# A nanobody against a fish pyrin domain

A tryptophan on one helix of the target was the most distinctive feature of this site, with acidic residues to one side and lysine, arginine and a valine-containing loop to the other. The target was a pyrin domain-containing protein from Aplocheiloidei, possibly a single domain of it, and the binder was a nanobody (VHH). All structures and binding outcomes came from computation, and none was measured experimentally.

Target sequence: MASEQLLKTLENMSNDDFETFKWFLEKPVVEDCKPIPKCHLEDAKRTKIVTKMIESYGDNLAVKVAIEVLRKQRLNDVAEKLKKAYEGE

Starting nanobody: QVQLQESGGGLVQAGGSLRLSCAASGSSIINYYVGWYRQAPGKQRELVAVIDSGGARIADSVKGRFTISRDNAKNTVYLQMDSLRPEDTAVYYCNAWPYYYPELSYWGQGTQVTVSS

Predicted starting complex, target first:
């Protein structure tokens, strides 16, 4: 499930990488995909971020956004692991 | 179309400073996200710092030593690198992408930074 794979991905991040992930999530990193407003991300825990992403985008697009954010952070191994885990489901 | 050219790299002793420049041509980068990334030999390229119109994000590994800034009049983004260490040795790349089309990103060719002990 998207929520399970997204949460596993975020929980395996350092706190710095998670804050950087949130920073990118405020930005348009996928074409025609509206970013999540900063006020919904401030002080949000990793579980809340997953919920917000799925509410905003649905399962497939939430995973695509996460992959693009991870690539912008140059966490490419993490991005590929998420992609393979989600597609394998 | 945006073309990026990095400059300012070189050889420096540990504890020294360098300022990298990412000069853009073709279009203004005022509405772009601009990031500095680095790749050491045998390692993956990693984010060092990123800036947009609302602020900047600096990687923890260089926080307090590196700063990123933008000069819109010169269409240039800078990475100020202070208190350099041998582990900062890498090729440094500038990457920019437009606000509304994030899949369209542009890379510079890179500039070598070598920090001797």
């Amino acid at each position: 499930m998207a929520s399970e794979q997204l949460l596993k991905t975020l929980e395996n991040m350092s706190n710095d990488d998670f804050e950087t992930f949130k920073w990118f999530l405020e930005k348009p990193v996928v074409e025609d995909c509206k970013p999540i407003p900063k006020c919904h991300l401030e002080d949000a825990k990793r579980t809340k971020i997953v919920t917000k992403m799925i509410e905003s985008y649905g399962d497939n697009l939430a995973v695509k956004v996460a992959i693009e954010v991870l690539r912008k952070q140059r966490l490419n191994d993490v991005a590929e692991k998420l992609k393979k885990a989600y597609e394998g489901e | 179309q945006v073309q990026l050219q990095e400059s300012g790299g070189g050889l420096v002793q540990a504890g020294g400073s360098l300022r990298l420049s990412c000069a853009a041509s073709g279009s203004s980068i005022i509405n772009y996200y601009v990031g500095w990334y680095r790749q050491a030999p045998g390692k993956q390229r990693e984010l060092v710092a990123v800036i947009d119109s609302g602020g900047a994000r600096i990687a923890d590994s260089v926080k307090g030593r590196f700063t990123i800034s933008r000069d819109n009049a010169k269409n240039t983004v800078y990475l100020q690198m202070d208190s350099l260490r041998p582990e900062d040795t890498a090729v440094y790349y500038c990457n920019a992408w437009p606000y509304y089309y994030p899949e369209l990103s542009y890379w510079g060719q890179g500039t070598q930074v070598t920090v001797s002990s």

Numbering ran sequentially along each chain and followed no antibody scheme. In the starting model, nanobody V50, D52 and R57 of CDR2 gathered around that tryptophan, target W23. Nanobody Y33 of CDR1 lay against target K27, and W97 of CDR3 against target F24 and K72. Framework residues Y37, L47 and D60 also reached the target. Each design was made from the running best and compared with it. All changes were in the nanobody.

## CDR2 and the neighboring loops

Design 1 carried D52L in CDR2, where the aspartate had rested against target W23 and formed a salt bridge with target K27. The change was computed to be unfavorable and was dropped. No reliable pose emerged. Leucine is close to aspartate in size and shape but cannot pair with lysine, so the lost charge was the likely cause.

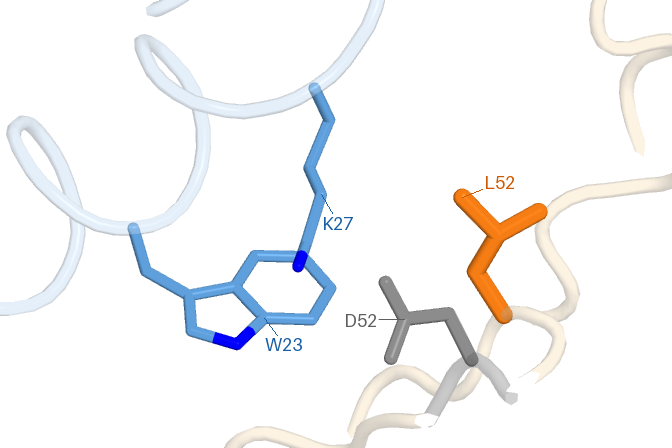
D52L beside target W23 and K27, with the old side chain in gray, the new one in orange and target residues in blue. In every panel, a dashed line is a polar contact in that particular model; the text follows the consensus of the predictions, so the two can differ.

Design 2 combined Y33Q, R57S and P102W. Y33 had contacted target K27, and P102 in CDR3 had only grazed target V29 and K72. R57 had formed a salt bridge and a backbone hydrogen bond with target D16, hydrogen-bonded to T20, and lain along E19, T20 and W23. The set was predicted to be severely damaging and was discarded. The complex could not be modelled with confidence. Shortening the well-connected arginine was a plausible cause, although the three changes could not be separated.

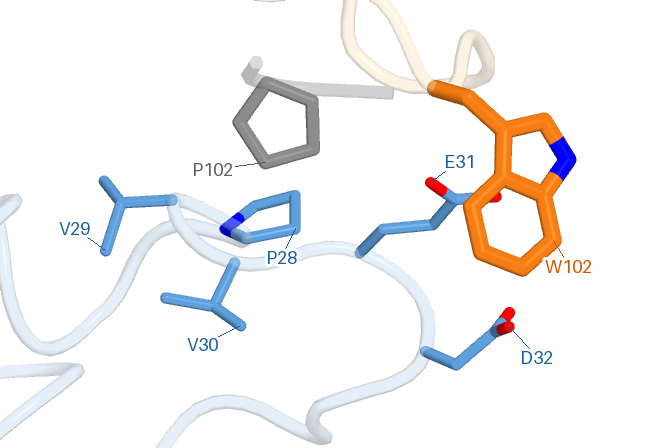
P102W, laid onto the earlier design's pose, with target P28, V29, V30, E31 and D32.

Design 3 introduced Y99S in CDR3, at a tyrosine that had brushed target P28. This was predicted to be tolerated, with no real gain, so the running best stood. Serine kept the same light contact, suggesting that the ring contributed little in this pose.

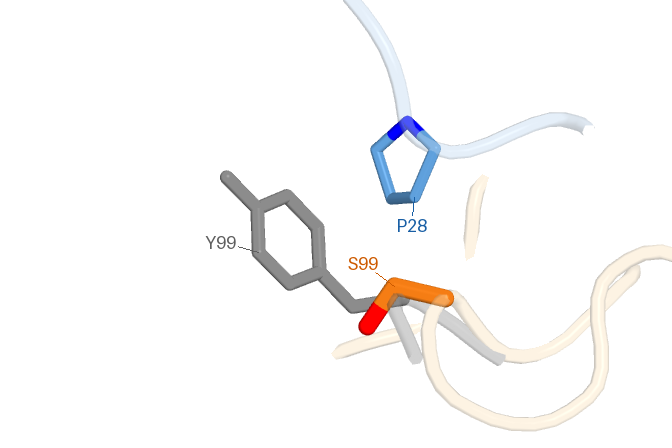
Y99S near target P28.

Design 4 changed the same tyrosine, with its marginal contact to target P28, to glycine (Y99G). The result was computed to be strongly unfavorable and was not kept. No dependable pose was found. Because serine had sufficed, the missing ring was an unlikely explanation. Glycine's greater backbone freedom may instead have unsettled CDR3.

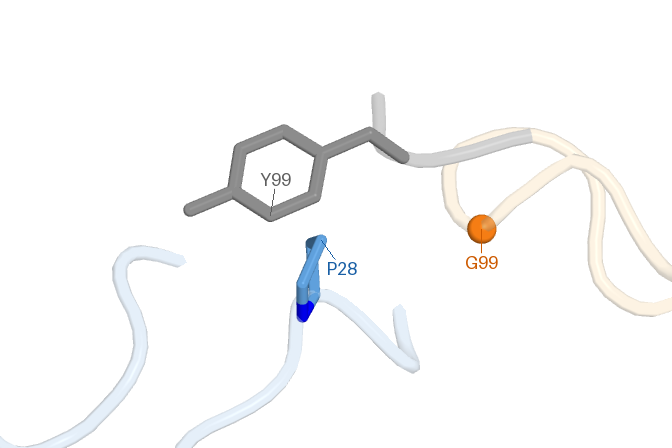
Y99G near target P28.

In design 5, R57Y alone replaced the arginine that spanned target D16, E19, T20 and W23. The prediction was of heavy damage, and the change was rejected. Its placement on the target was uncertain. Tyrosine can stack on tryptophan, but it offers no positive charge to this acidic stretch of helix.

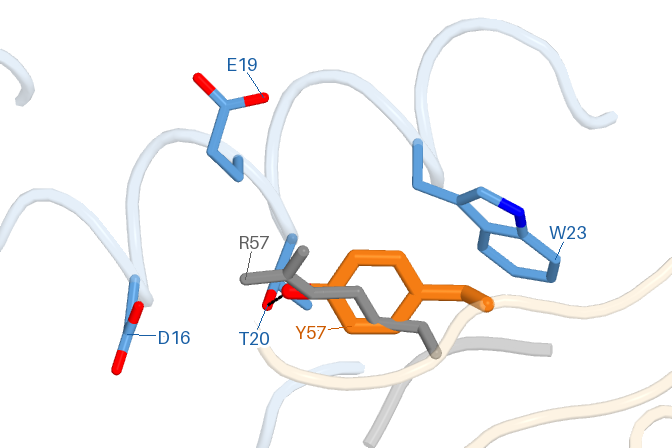
R57Y with target D16, E19, T20 and W23.

Design 6 carried D52W, at the aspartate lying against target W23 and paired with target K27. It was computed to be highly unfavorable and was set aside, with no convincing pose. Like leucine, tryptophan removed the salt bridge, and its bulk may have added crowding.

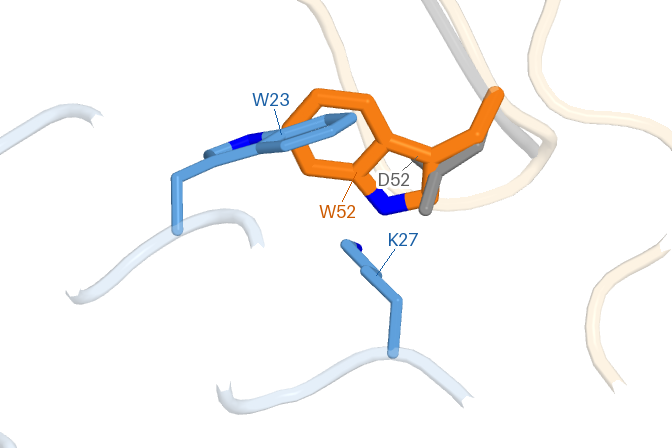
D52W, laid onto the earlier design's pose, beside target W23 and K27.

Design 7 made the change I51L in CDR2, where isoleucine had made only glancing contact with target W23. This was predicted to be very damaging, and the starting nanobody remained the running best. No trustworthy pose resulted, and the contacts did not explain the loss. This position usually faces the nanobody core, so altered branching may have shifted CDR2.

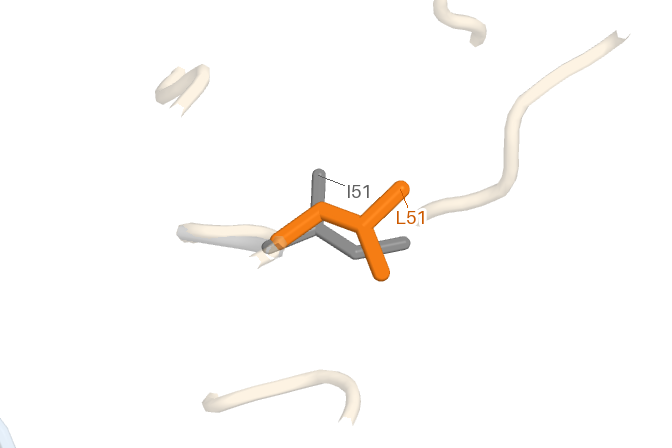
I51L, laid onto the earlier design's pose, with no target residue close enough to be drawn.

## CDR1, CDR3 and the adjoining CDR2 contacts

Design 8 brought together Y33F, W97F and S105D. Y33 had touched target K27, W97 had rested on target F24 and K72, and S105 in CDR3 had lacked a steady partner. The combination was computed to be strongly favorable and became the running best.

F33 now contacted target W23, F24, K27 and K72. F97 retained F24 and K72 and added R74, while D105 formed a salt bridge with R74. Elsewhere, nanobody Y99 gained target K27, and R57 stopped packing against T20 but kept its hydrogen bond there. The smaller, less polar rings may have fitted better among the target's aromatics and lysine stems, with the aspartate complementing the arginine. No single change could be credited.

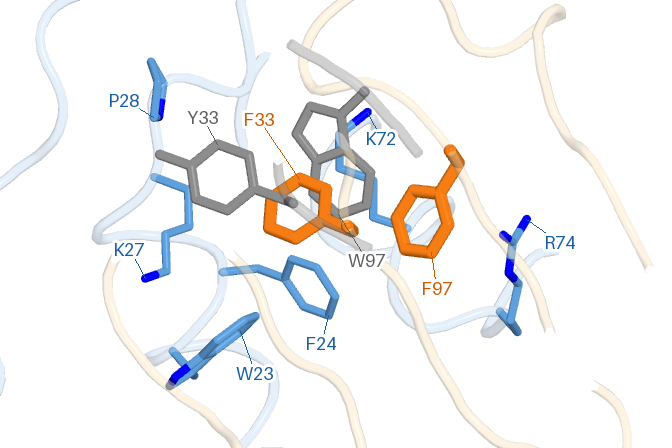
Y33F and W97F with target W23, F24, K27, P28, K72 and R74.

Design 9 combined A56V, R57Y and Y99S. A56 in CDR2 had skimmed target W23, and R57 had held D16, E19, T20 and W23. Y99 by now lay against target K27 and P28, with a backbone hydrogen bond to K72. Together the changes were predicted to be severely damaging, and none was retained. The pose was unresolved. R57Y was the leading suspect given design 5, although Y99S might also have cost more now that the tyrosine was better engaged.

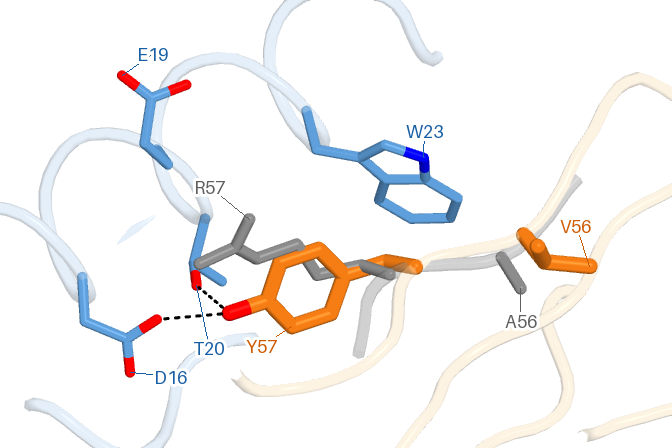
R57Y and A56V with target D16, E19, T20 and W23.

Design 10 carried I30R, N31G and P98G. I30 and N31 in CDR1 had made no lasting target contact, and P98 in CDR3 had lightly touched target K72. The computed effect was unfavorable, leaving design 8 in place. R30 and G31 found no steady partners. G98 gained a backbone hydrogen bond to K72 and nanobody R57 again packed against T20, but F97 lost target F24 and Y99 lost its packing on K27. Two new glycines may have loosened the loops, though no individual change was isolated.

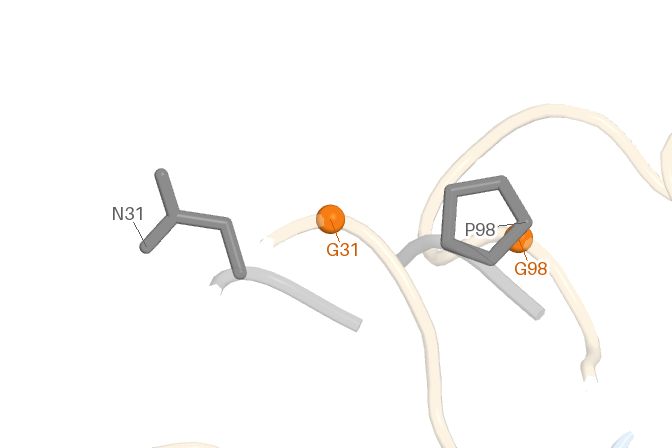
P98G and N31G, with no target residue close enough to be drawn.

## CDR2 along the tryptophan-bearing helix

Design 11 introduced R57N, at the arginine that bonded to target D16 and T20 and lay along E19 and W23. It was computed to be markedly unfavorable and was dropped. Asparagine kept the hydrogen bond to T20 and the contact with W23 but lost D16 and E19. This suggested that arginine's reach and charge toward the acidic residues mattered most.

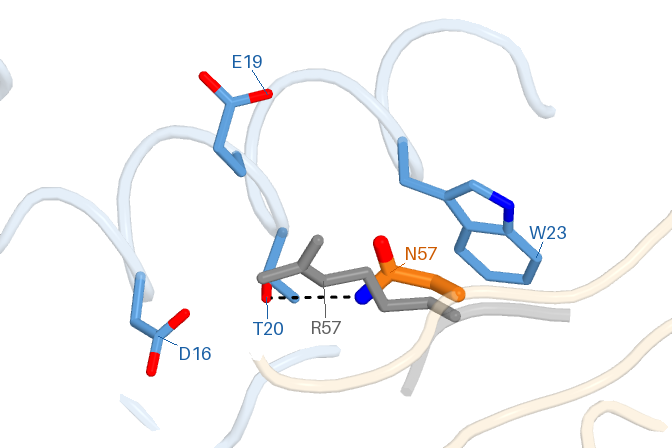
R57N with target D16, E19, T20 and W23.

Design 12 combined R57E, Y101K and D105V. R57 had been paired with target D16 and D105 with target R74, while Y101 in CDR3 had just reached target E31. Severe damage was predicted, and the set was discarded. No credible pose was obtained. Both salt-bridging side chains were gone, and glutamate would have faced the like charges of D16 and E19. Any of these could have contributed.

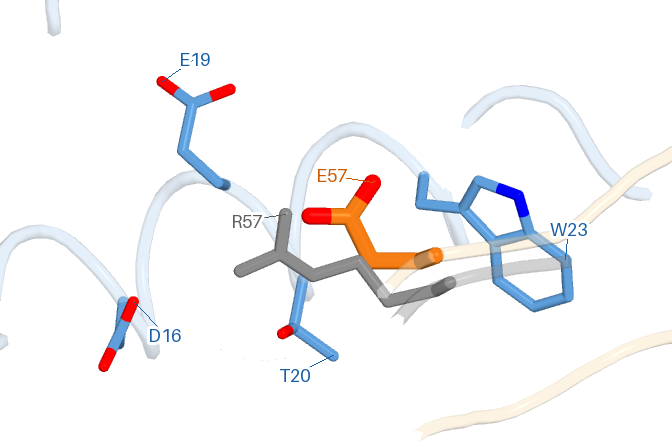
R57E with target D16, E19, T20 and W23.

Design 13 made the change G55K in CDR2, at a glycine that had grazed target W23. This was computed to be highly unfavorable and was not kept. The binding arrangement was uncertain, and the slight original contact explained little. The turn may have needed glycine's backbone geometry, or lysine may have been repelled by nearby target K27 and K38.

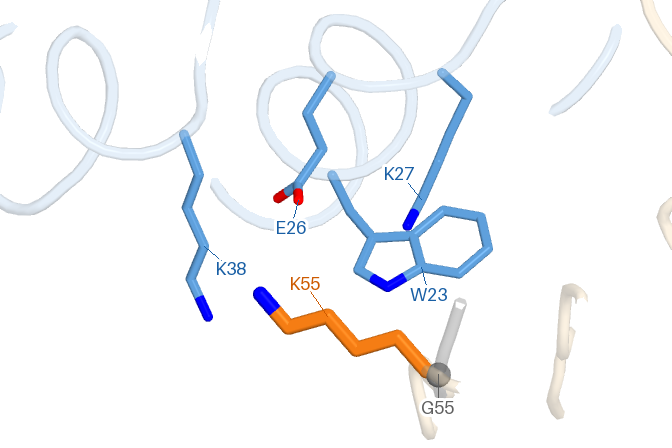
G55K with target W23, E26, K27 and K38.

Design 14 carried D52Y, where the aspartate had contacted target W23 and K27 and paired with the latter's charge. The change was predicted to be very damaging, so design 8 remained the running best. No reliable pose formed. Together with leucine and tryptophan, this pointed to a need for a small, negatively charged side chain.

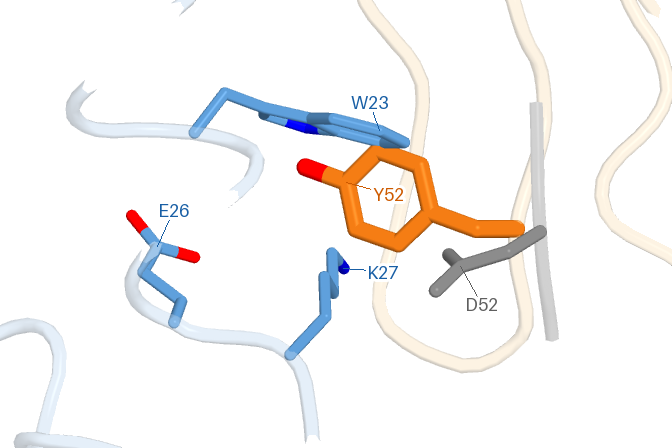
D52Y, laid onto the earlier design's pose, with target W23, E26 and K27.

## CDR3 beside the basic residues and the valine loop

Design 15 introduced P98D, at the proline that had lightly touched target K72. It was predicted to be advantageous and became the running best. D98 formed a backbone hydrogen bond to K72, while nanobody F33 lost its contact with that lysine. Replacing proline frees a backbone NH, which may have enabled the bond. Glycine had gained such a bond in design 10 amid an overall loss, so aspartate may also have helped by keeping the loop firmer or by suiting the basic surroundings.

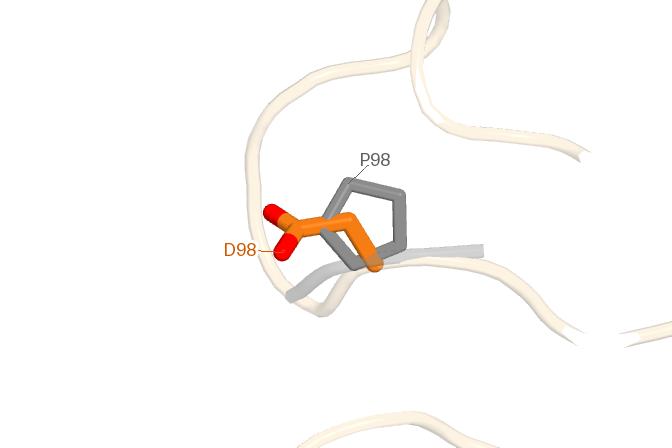
P98D, with no target residue close enough to be drawn.

Design 16 carried Y100L in CDR3, where tyrosine had lain along target P28, V29, V30 and E31. The change was computed to be favorable and was carried forward. Leucine gave up P28 but retained the rest, and nanobody F33 gained target V29. A compact aliphatic side chain probably suited the valines and let the loop settle closer.

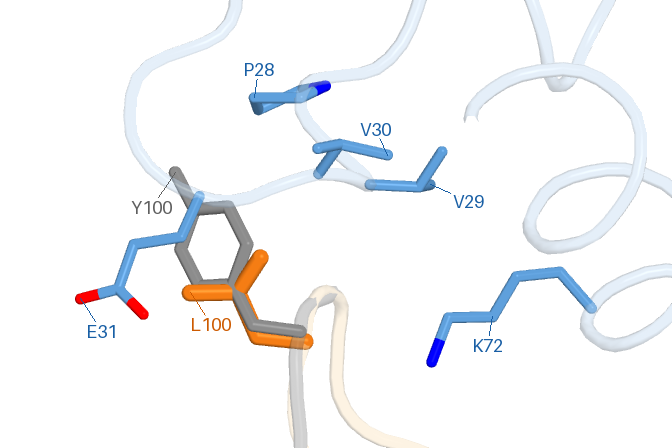
Y100L with target P28, V29, V30, E31 and K72.

## The interface as a whole

Design 16 was the best overall, carrying Y33F, W97F, P98D, Y100L and S105D. Its interface was modelled with confidence and was computed to be far more favorable than the starting one.

Final nanobody: QVQLQESGGGLVQAGGSLRLSCAASGSSIINYFVGWYRQAPGKQRELVAVIDSGGARIADSVKGRFTISRDNAKNTVYLQMDSLRPEDTAVYYCNAFDYLYPELDYWGQGTQVTVSS

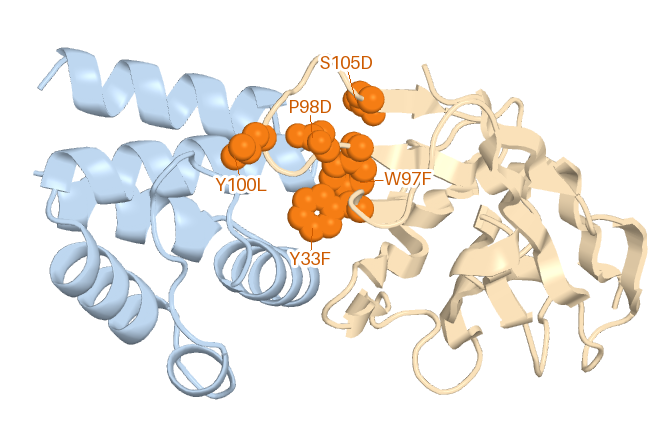
The final complex, with the target in pale blue, the nanobody in pale orange and side chains differing from the start as orange spheres.

The predictions favored an aromatic center flanked by complementary charges. In CDR2, they favored a long, positive side chain (R57) reaching target D16 past E19 and W23, and a short, negative one (D52) pairing with target K27. They also favored, as a group, phenylalanines at nanobody positions 33 and 97 around target W23, F24 and K72, with D105 opposite target R74. In CDR3, aspartate was preferred to proline at 98, where the backbone bonded to target K72, and leucine to tyrosine at 100, against target V29 and V30.

The predictions argued against removing the charge at nanobody position 52 or 57, and against I51L, G55K and Y99G. Those three positions had scarcely touched the target when changed, yet the computed losses were large, probably because they shaped the loops that carried the main contacts.